Biochemist: How does a nanobody grip a site where water-loving carboxylates surround greasy aromatic rings? That is the problem posed by our target, a polyketide cyclase from Kocuria.

The target sequence: MTAQPTGRLDPAGHLVLSRTLPAPLEELWAAVTDPGRLGRWYGTWSGDPSSGRVGVLMTAEGADRPEPVLLRRCAPPRHLAVTLGTTADAWRVDLDLEDGDGTTVVRLTHRYPAAGDLDSVGPGWEYYLDRMVAAESGRDPDELDFARDYHPAMAQYYRALADELHARG

The starting nanobody: QVQLQESGGGLVQAGGSLRLSCAASGTTDNIVVTGWYRQAPGKERELVAGINFIAKRYYADSVKSRFTISRDNAKNTVYLQMNSLKPEDTAVYYCAAREWYKSEPSYWGQGTQVTVSS

A model of the two together, with the target as the first chain:
Amino acid sequence: MTAQPTGRLDPAGHLVLSRTLPAPLEELWAAVTDPGRLGRWYGTWSGDPSSGRVGVLMTAEGADRPEPVLLRRCAPPRHLAVTLGTTADAWRVDLDLEDGDGTTVVRLTHRYPAAGDLDSVGPGWEYYLDRMVAAESGRDPDELDFARDYHPAMAQYYRALADELHARG
Amino acid sequence: QVQLQESGGGLVQAGGSLRLSCAASGTTDNIVVTGWYRQAPGKERELVAGINFIAKRYYADSVKSRFTISRDNAKNTVYLQMNSLKPEDTAVYYCAAREWYKSEPSYWGQGTQVTVSS
């Protein structure tokens, strides 16, 4: 099945992507917060969350050391707000989980993305969220191919969002 | 496969700014991080900054807040904006590209000299 772009800009200019899975809320909370589970689709983390900081190792990207992730807020099992990195251009990302009848929506909000980055950032989050869906559905996340299905395939869609964001001022 | 061409180096006074460019050509499908390394005389080559496939940026501690990496996908070009330059930043700067699942860059540019005078 060919991946289709799902990201939208909210009124404040944040990029929002969602996936709906037929699983309980606590299962998807574990997929996002447990080091072994997160490692199946994103990267494994280590350190002491009570310090407000953990390290995430993105080995598929060639990382040779963990990158810092600052924990801005954690309200289990529904909300996690993080900052990916420690510099002025670090990304602020929120994850929100909402349960329904037999399903859970995982919503990722990338706050105030740079318009010039959207044609990479958008497909990147589509890719990682599809990896999460694969892992949680018993499929192999590594069968997803970024160059084949995400970029440049989704770049035109996200450049249109960048133009919209640029026009807002 | 991938060719990297740097430009923008030169001589600049301390406190000044330079912008380096790295134009990539060839088949870039397997590139996960493009970035900059530098090598000063008598020292080992060190990572300065990188930008990955989803535009996440990485910086060495020695250049945080002074250097900014960016990418223009339409031009296949990565930029390094270097502000508040110090004599210690004097080095040959190399553009490099790393492939998925590799611990070292697979492709390197020829290098461009940056010299920061007192």

Structural biologist: It has to cover the rings without stranding the charges. All the structures and binding effects we discuss are computed, not measured. Numbering runs sequentially along each chain and follows no antibody scheme. Each mutant is compared with its parent, the best design so far.

Biochemist: After F53N/R57K, does the binder attach better?

Structural biologist: No, it is predicted to attach far less well. In the parent's CDR2, F53 rests against target E61, Y127, Y128 and F146, while R57 forms salt bridges with target D89 and D117. The mutant cannot be placed reliably. Lysine keeps the charge, so I suspect the lost ring, but the two mutations are not separated here.

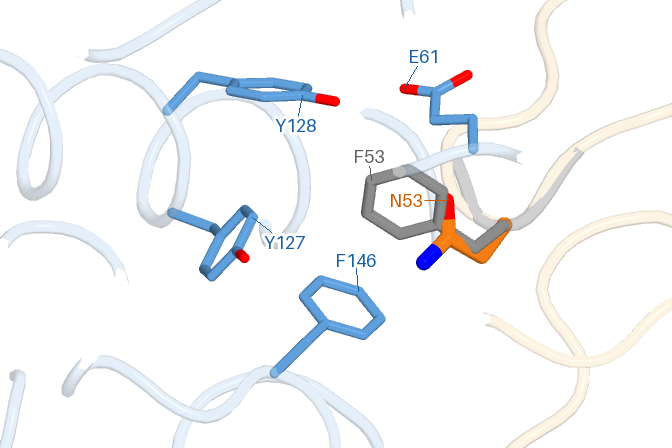
F53N is laid onto the parent's pose near target E61, Y127, Y128 and F146, with the old side chain gray, the new one orange and target residues blue. In every panel, a dashed line is a polar contact in that particular model; the description keeps to bonds found in a majority of the models.

Biochemist: Is F53L/Y58W an improvement over the parent?

Structural biologist: No, it is a large predicted step backward, again with no dependable binding geometry. Leucine is hydrophobic but lacks phenylalanine's flat face, and tryptophan adds bulk where binder Y58 meets target E67. Either could spoil the fit.

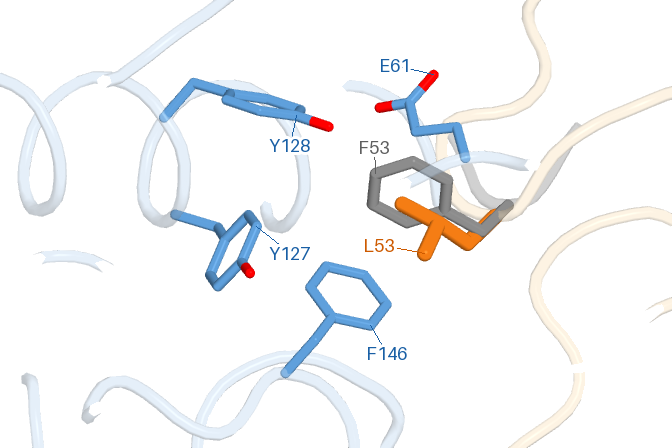
F53L is shown with target E61, Y127, Y128 and F146.

Biochemist: What verdict would you give N52S/Y58T?

Structural biologist: Favourable; predicted binding goes up, and this becomes the parent. Binder N52 hydrogen-bonds to target E61, whereas serine finds no steady partner. Threonine still touches target E67. Binder R98 also loses its hydrogen bond to target G62, and binder Y101 its packing against target A60. Smaller side chains may let CDR2 settle, but the contacts do not explain the gain.

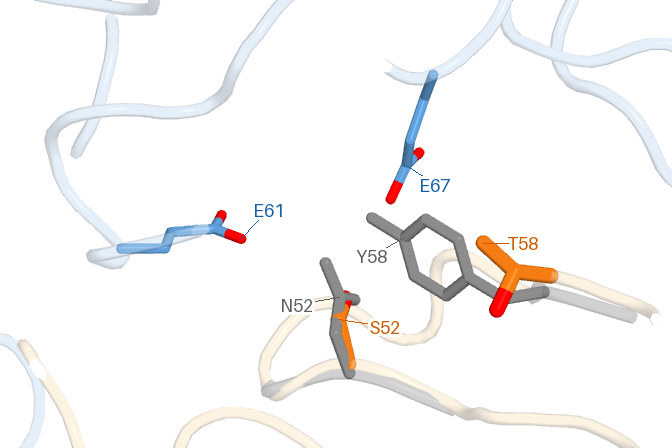
N52S and Y58T appear with target E61 and E67.

Biochemist: Would you expect T58S/Y59R to loosen the hold?

Structural biologist: Yes, the modelled hold loosens. Serine only grazes target E67. Binder Y59 lies against target T87 and D89 and hydrogen-bonds to the latter; arginine replaces this with a salt bridge to D89, while binder R57 loses its own. The two arginines may compete for one carboxylate.

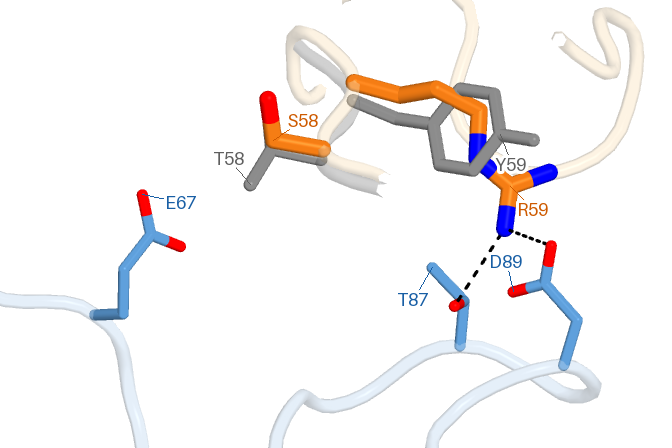
T58S and Y59R are drawn with target E67, T87 and D89.

Biochemist: Suppose S103T were introduced. What would happen to binding?

Structural biologist: Little change is predicted, so the parent stays. Both side chains merely brush target G62 and D64 from CDR3, so the extra methyl probably has little to touch. Binder R98 regains its hydrogen bond to the target G62 backbone without evident benefit.

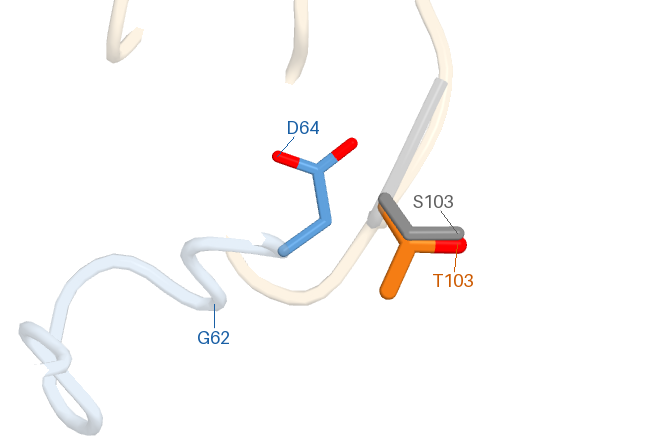
S103T is shown beside target G62 and D64.

Biochemist: Does the binder attach better after I54L/Y59H?

Structural biologist: No, computed attachment is far weaker. Leucine touches target W91, G124 and Y128 just as isoleucine does, but histidine gives up tyrosine's contacts with target T87 and D89. Binder R57 also lets go of target D89, and framework K64 loses its hydrogen bond to target T86. A few packing gains elsewhere apparently cannot compensate, though leucine's different branching may share the blame.

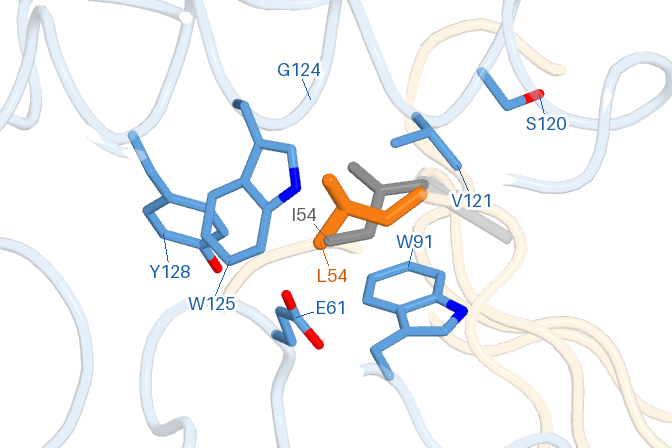
I54L appears among target E61, W91, S120, V121, G124, W125 and Y128.

Biochemist: Is K56R/Y101K an improvement?

Structural biologist: Yes, a predicted improvement, and both mutations carry forward. In CDR2, arginine keeps lysine's packing against target W91 but drops its contacts with target L84. In CDR3, a tyrosine that hardly reaches the target becomes a lysine hydrogen-bonded to the target A60 backbone. Added positive charge plausibly suits this acidic surface, but neither mutation can be credited alone.

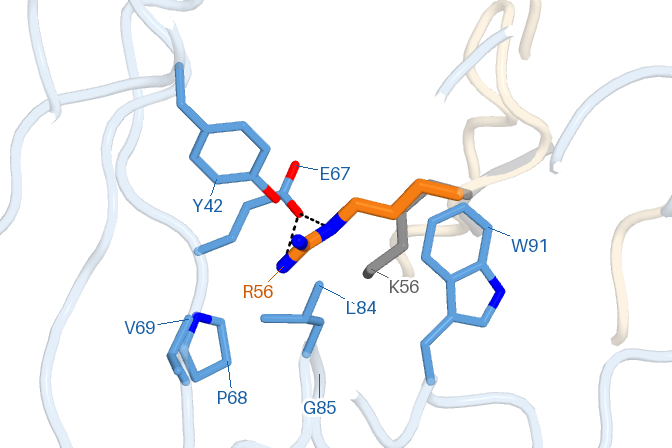
K56R is drawn with target Y42, E67, P68, V69, L84, G85 and W91.

Biochemist: What is your verdict on I54M?

Structural biologist: Favourable; computed binding rises, making this the parent. Methionine keeps the contacts with target W91, G124 and Y128 and adds W125. Its longer, unbranched chain probably reaches further among the rings. The gain comes although binder Y59 loses its packing against target D89 and binder K101 sits near the similarly charged target R131.

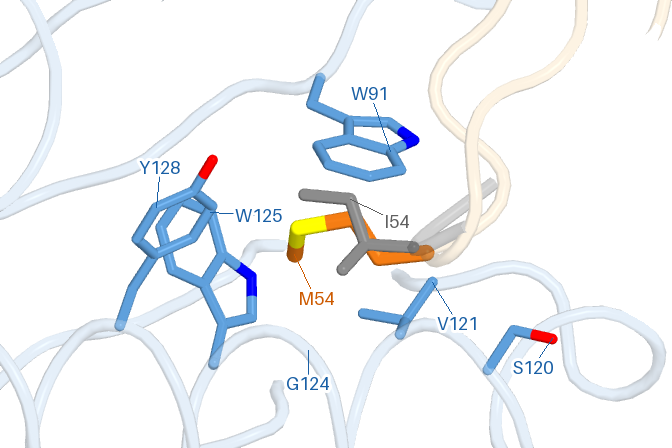
I54M is shown with target W91, S120, V121, G124, W125 and Y128.

Biochemist: Would R57K/K102E loosen the hold?

Structural biologist: No, the predicted hold is about the same, and the parent stays. Lysine keeps the salt bridge to target D117 but loses target D89. Binder position 102 skims target E61 and G62 with either charge, and binder K101 no longer sits close to target R131. Unless effects cancel, lysine is tolerable at 57, which points toward F53N as the trouble in F53N/R57K.

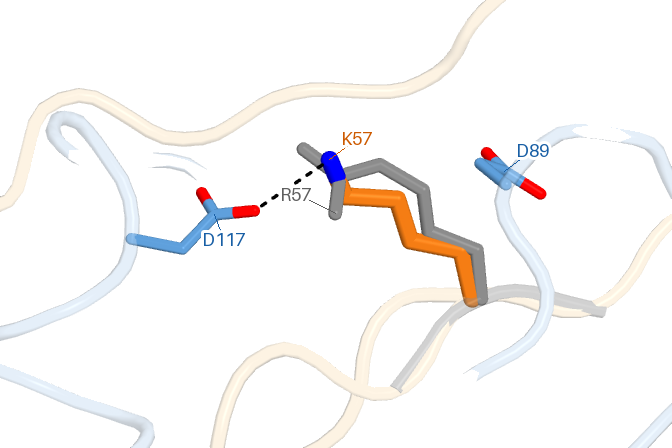
R57K appears with target D89 and D117.

Biochemist: Suppose V32F/R57N were introduced. What then?

Structural biologist: Binding is expected to weaken sharply, and no trustworthy pose emerges. In the parent, V32 of CDR1 sits against target E61, where phenylalanine may be too large. Asparagine removes the charge that pairs with target D89 and D117. Either or both could be responsible.

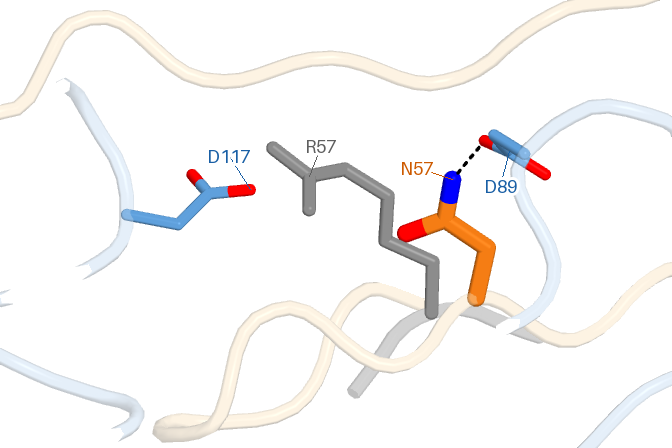
R57N is drawn beside target D89 and D117.

Biochemist: After K101G/S103R, does the binder attach better?

Structural biologist: No, it is predicted to attach about as before, so neither mutation is kept. Glycine loses lysine's hydrogen bonds to the backbone of target A60 and E61 and its salt bridge to target D142, but also escapes the like charge of target R131. Those effects may offset each other. Binder S103 packs against target D64, whereas arginine only skirts it and neighbouring G62.

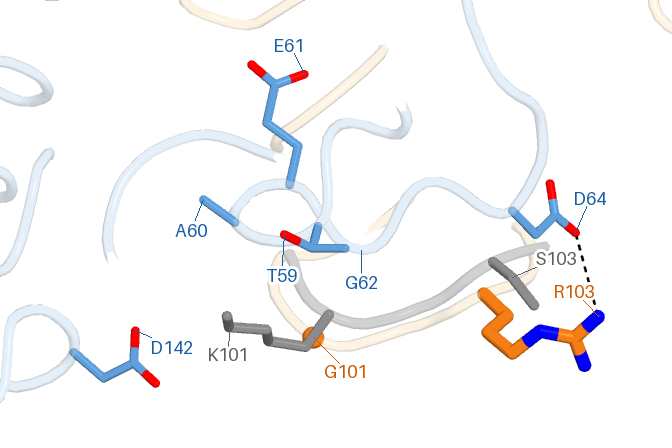
K101G and S103R are shown with target T59, A60, E61, G62, D64 and D142.

Biochemist: Does R56V improve on the parent?

Structural biologist: No, it is a big step backward in predicted binding. In this parent, R56 bridges to target E61 and E67 and leans on target W91. Valine keeps only the W91 contact, suggesting that hydrophobic packing is not enough. The loss spreads: binder R57 and Y59 lose their polar links to target D89, and the tyrosine leaves target T87.

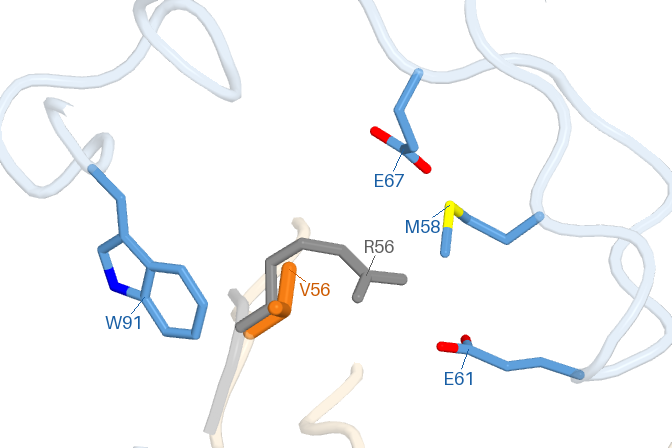
R56V appears with target M58, E61, E67 and W91.

Biochemist: What verdict does F53Y get?

Structural biologist: Unfavourable; modelled binding goes down. Tyrosine keeps the packing against target E61, Y127, Y128 and F146 and even adds a hydrogen bond to Y128, so the contacts alone do not explain it. Stripping water from the hydroxyl may cost more than that bond repays.

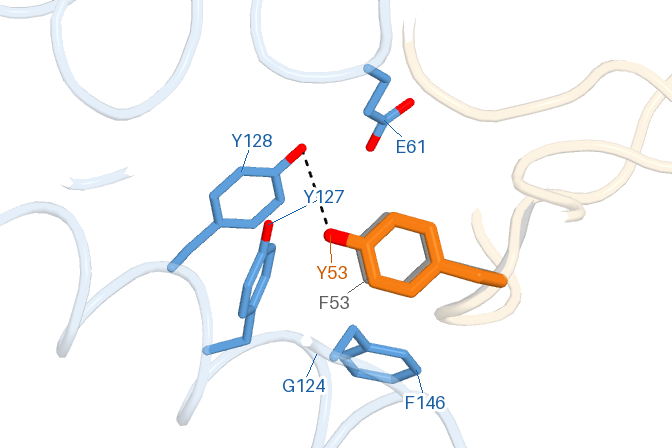
F53Y is drawn among target E61, G124, Y127, Y128 and F146.

Biochemist: Would you expect R57E to loosen the grip?

Structural biologist: Yes, it is predicted to loosen. The salt bridges to target D89 and D117 give way to a carboxylate near D89, and binder Y59 loses its contacts with target T87 and D89. Lost attraction and new repulsion are the likely causes.

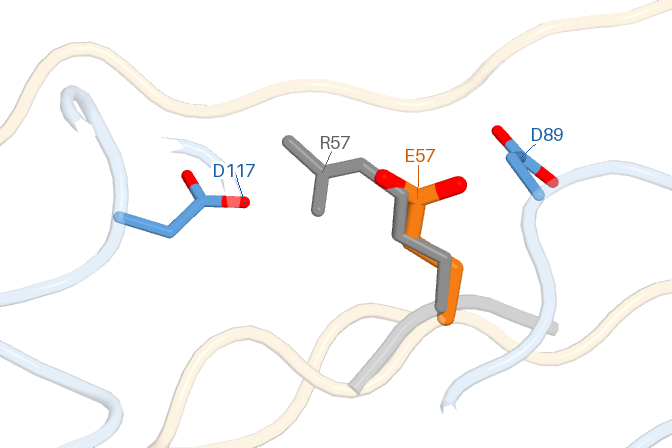
R57E is shown with target D89 and D117.

Biochemist: What would happen with D29L/R56P?

Structural biologist: Predicted binding would fall steeply. In CDR1, position 29 trades target A147 for P152. Proline touches target L84, A90 and W91 but cannot bridge to target E61 and E67. Binder F53 also shifts from target E61, Y127 and Y128 to S120 and H151. Proline's constrained backbone may reshape CDR2, although D29L could contribute.

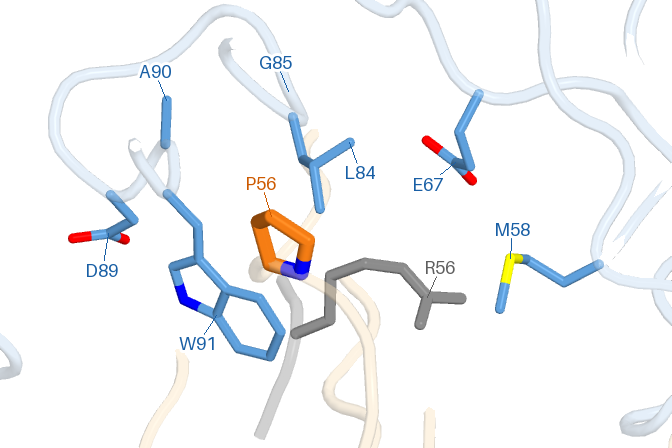
R56P appears with target M58, E67, L84, G85, D89, A90 and W91.

Biochemist: Which design comes out best overall?

Structural biologist: The one carrying N52S/I54M/K56R/Y58T/Y101K. It is predicted to bind far better than the start, with a confidently modelled interface.

Its sequence: QVQLQESGGGLVQAGGSLRLSCAASGTTDNIVVTGWYRQAPGKERELVAGISFMARRTYADSVKSRFTISRDNAKNTVYLQMNSLKPEDTAVYYCAAREWKKSEPSYWGQGTQVTVSS

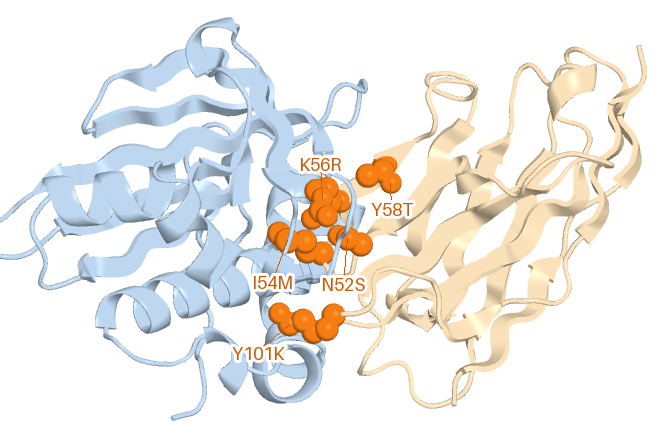
The whole final complex shows the target in pale blue and the binder in pale orange, with side chains that differ from the start as orange spheres.

Biochemist: So what does this target want from a binder?

Structural biologist: The predictions favour a CDR2 that combines nonpolar packing with positive charge. Binder F53 and M54 cover the target's aromatic patch, arginine at 56 pairs with target E61 and E67, and a cation at 57 faces target D89 and D117. Tyrosine at 59 appears to support that edge. Small polar residues at 52 and 58 are favoured as a pair, while CDR3 positions 101 to 103 seem forgiving.

The predictions argue against a hydroxyl on the ring at 53, valine at 56 and an acid at 57. On the weaker evidence of double mutants, they also discourage removing the ring at 53, replacing tyrosine at 59, proline at 56 and extra bulk at 32 or 58.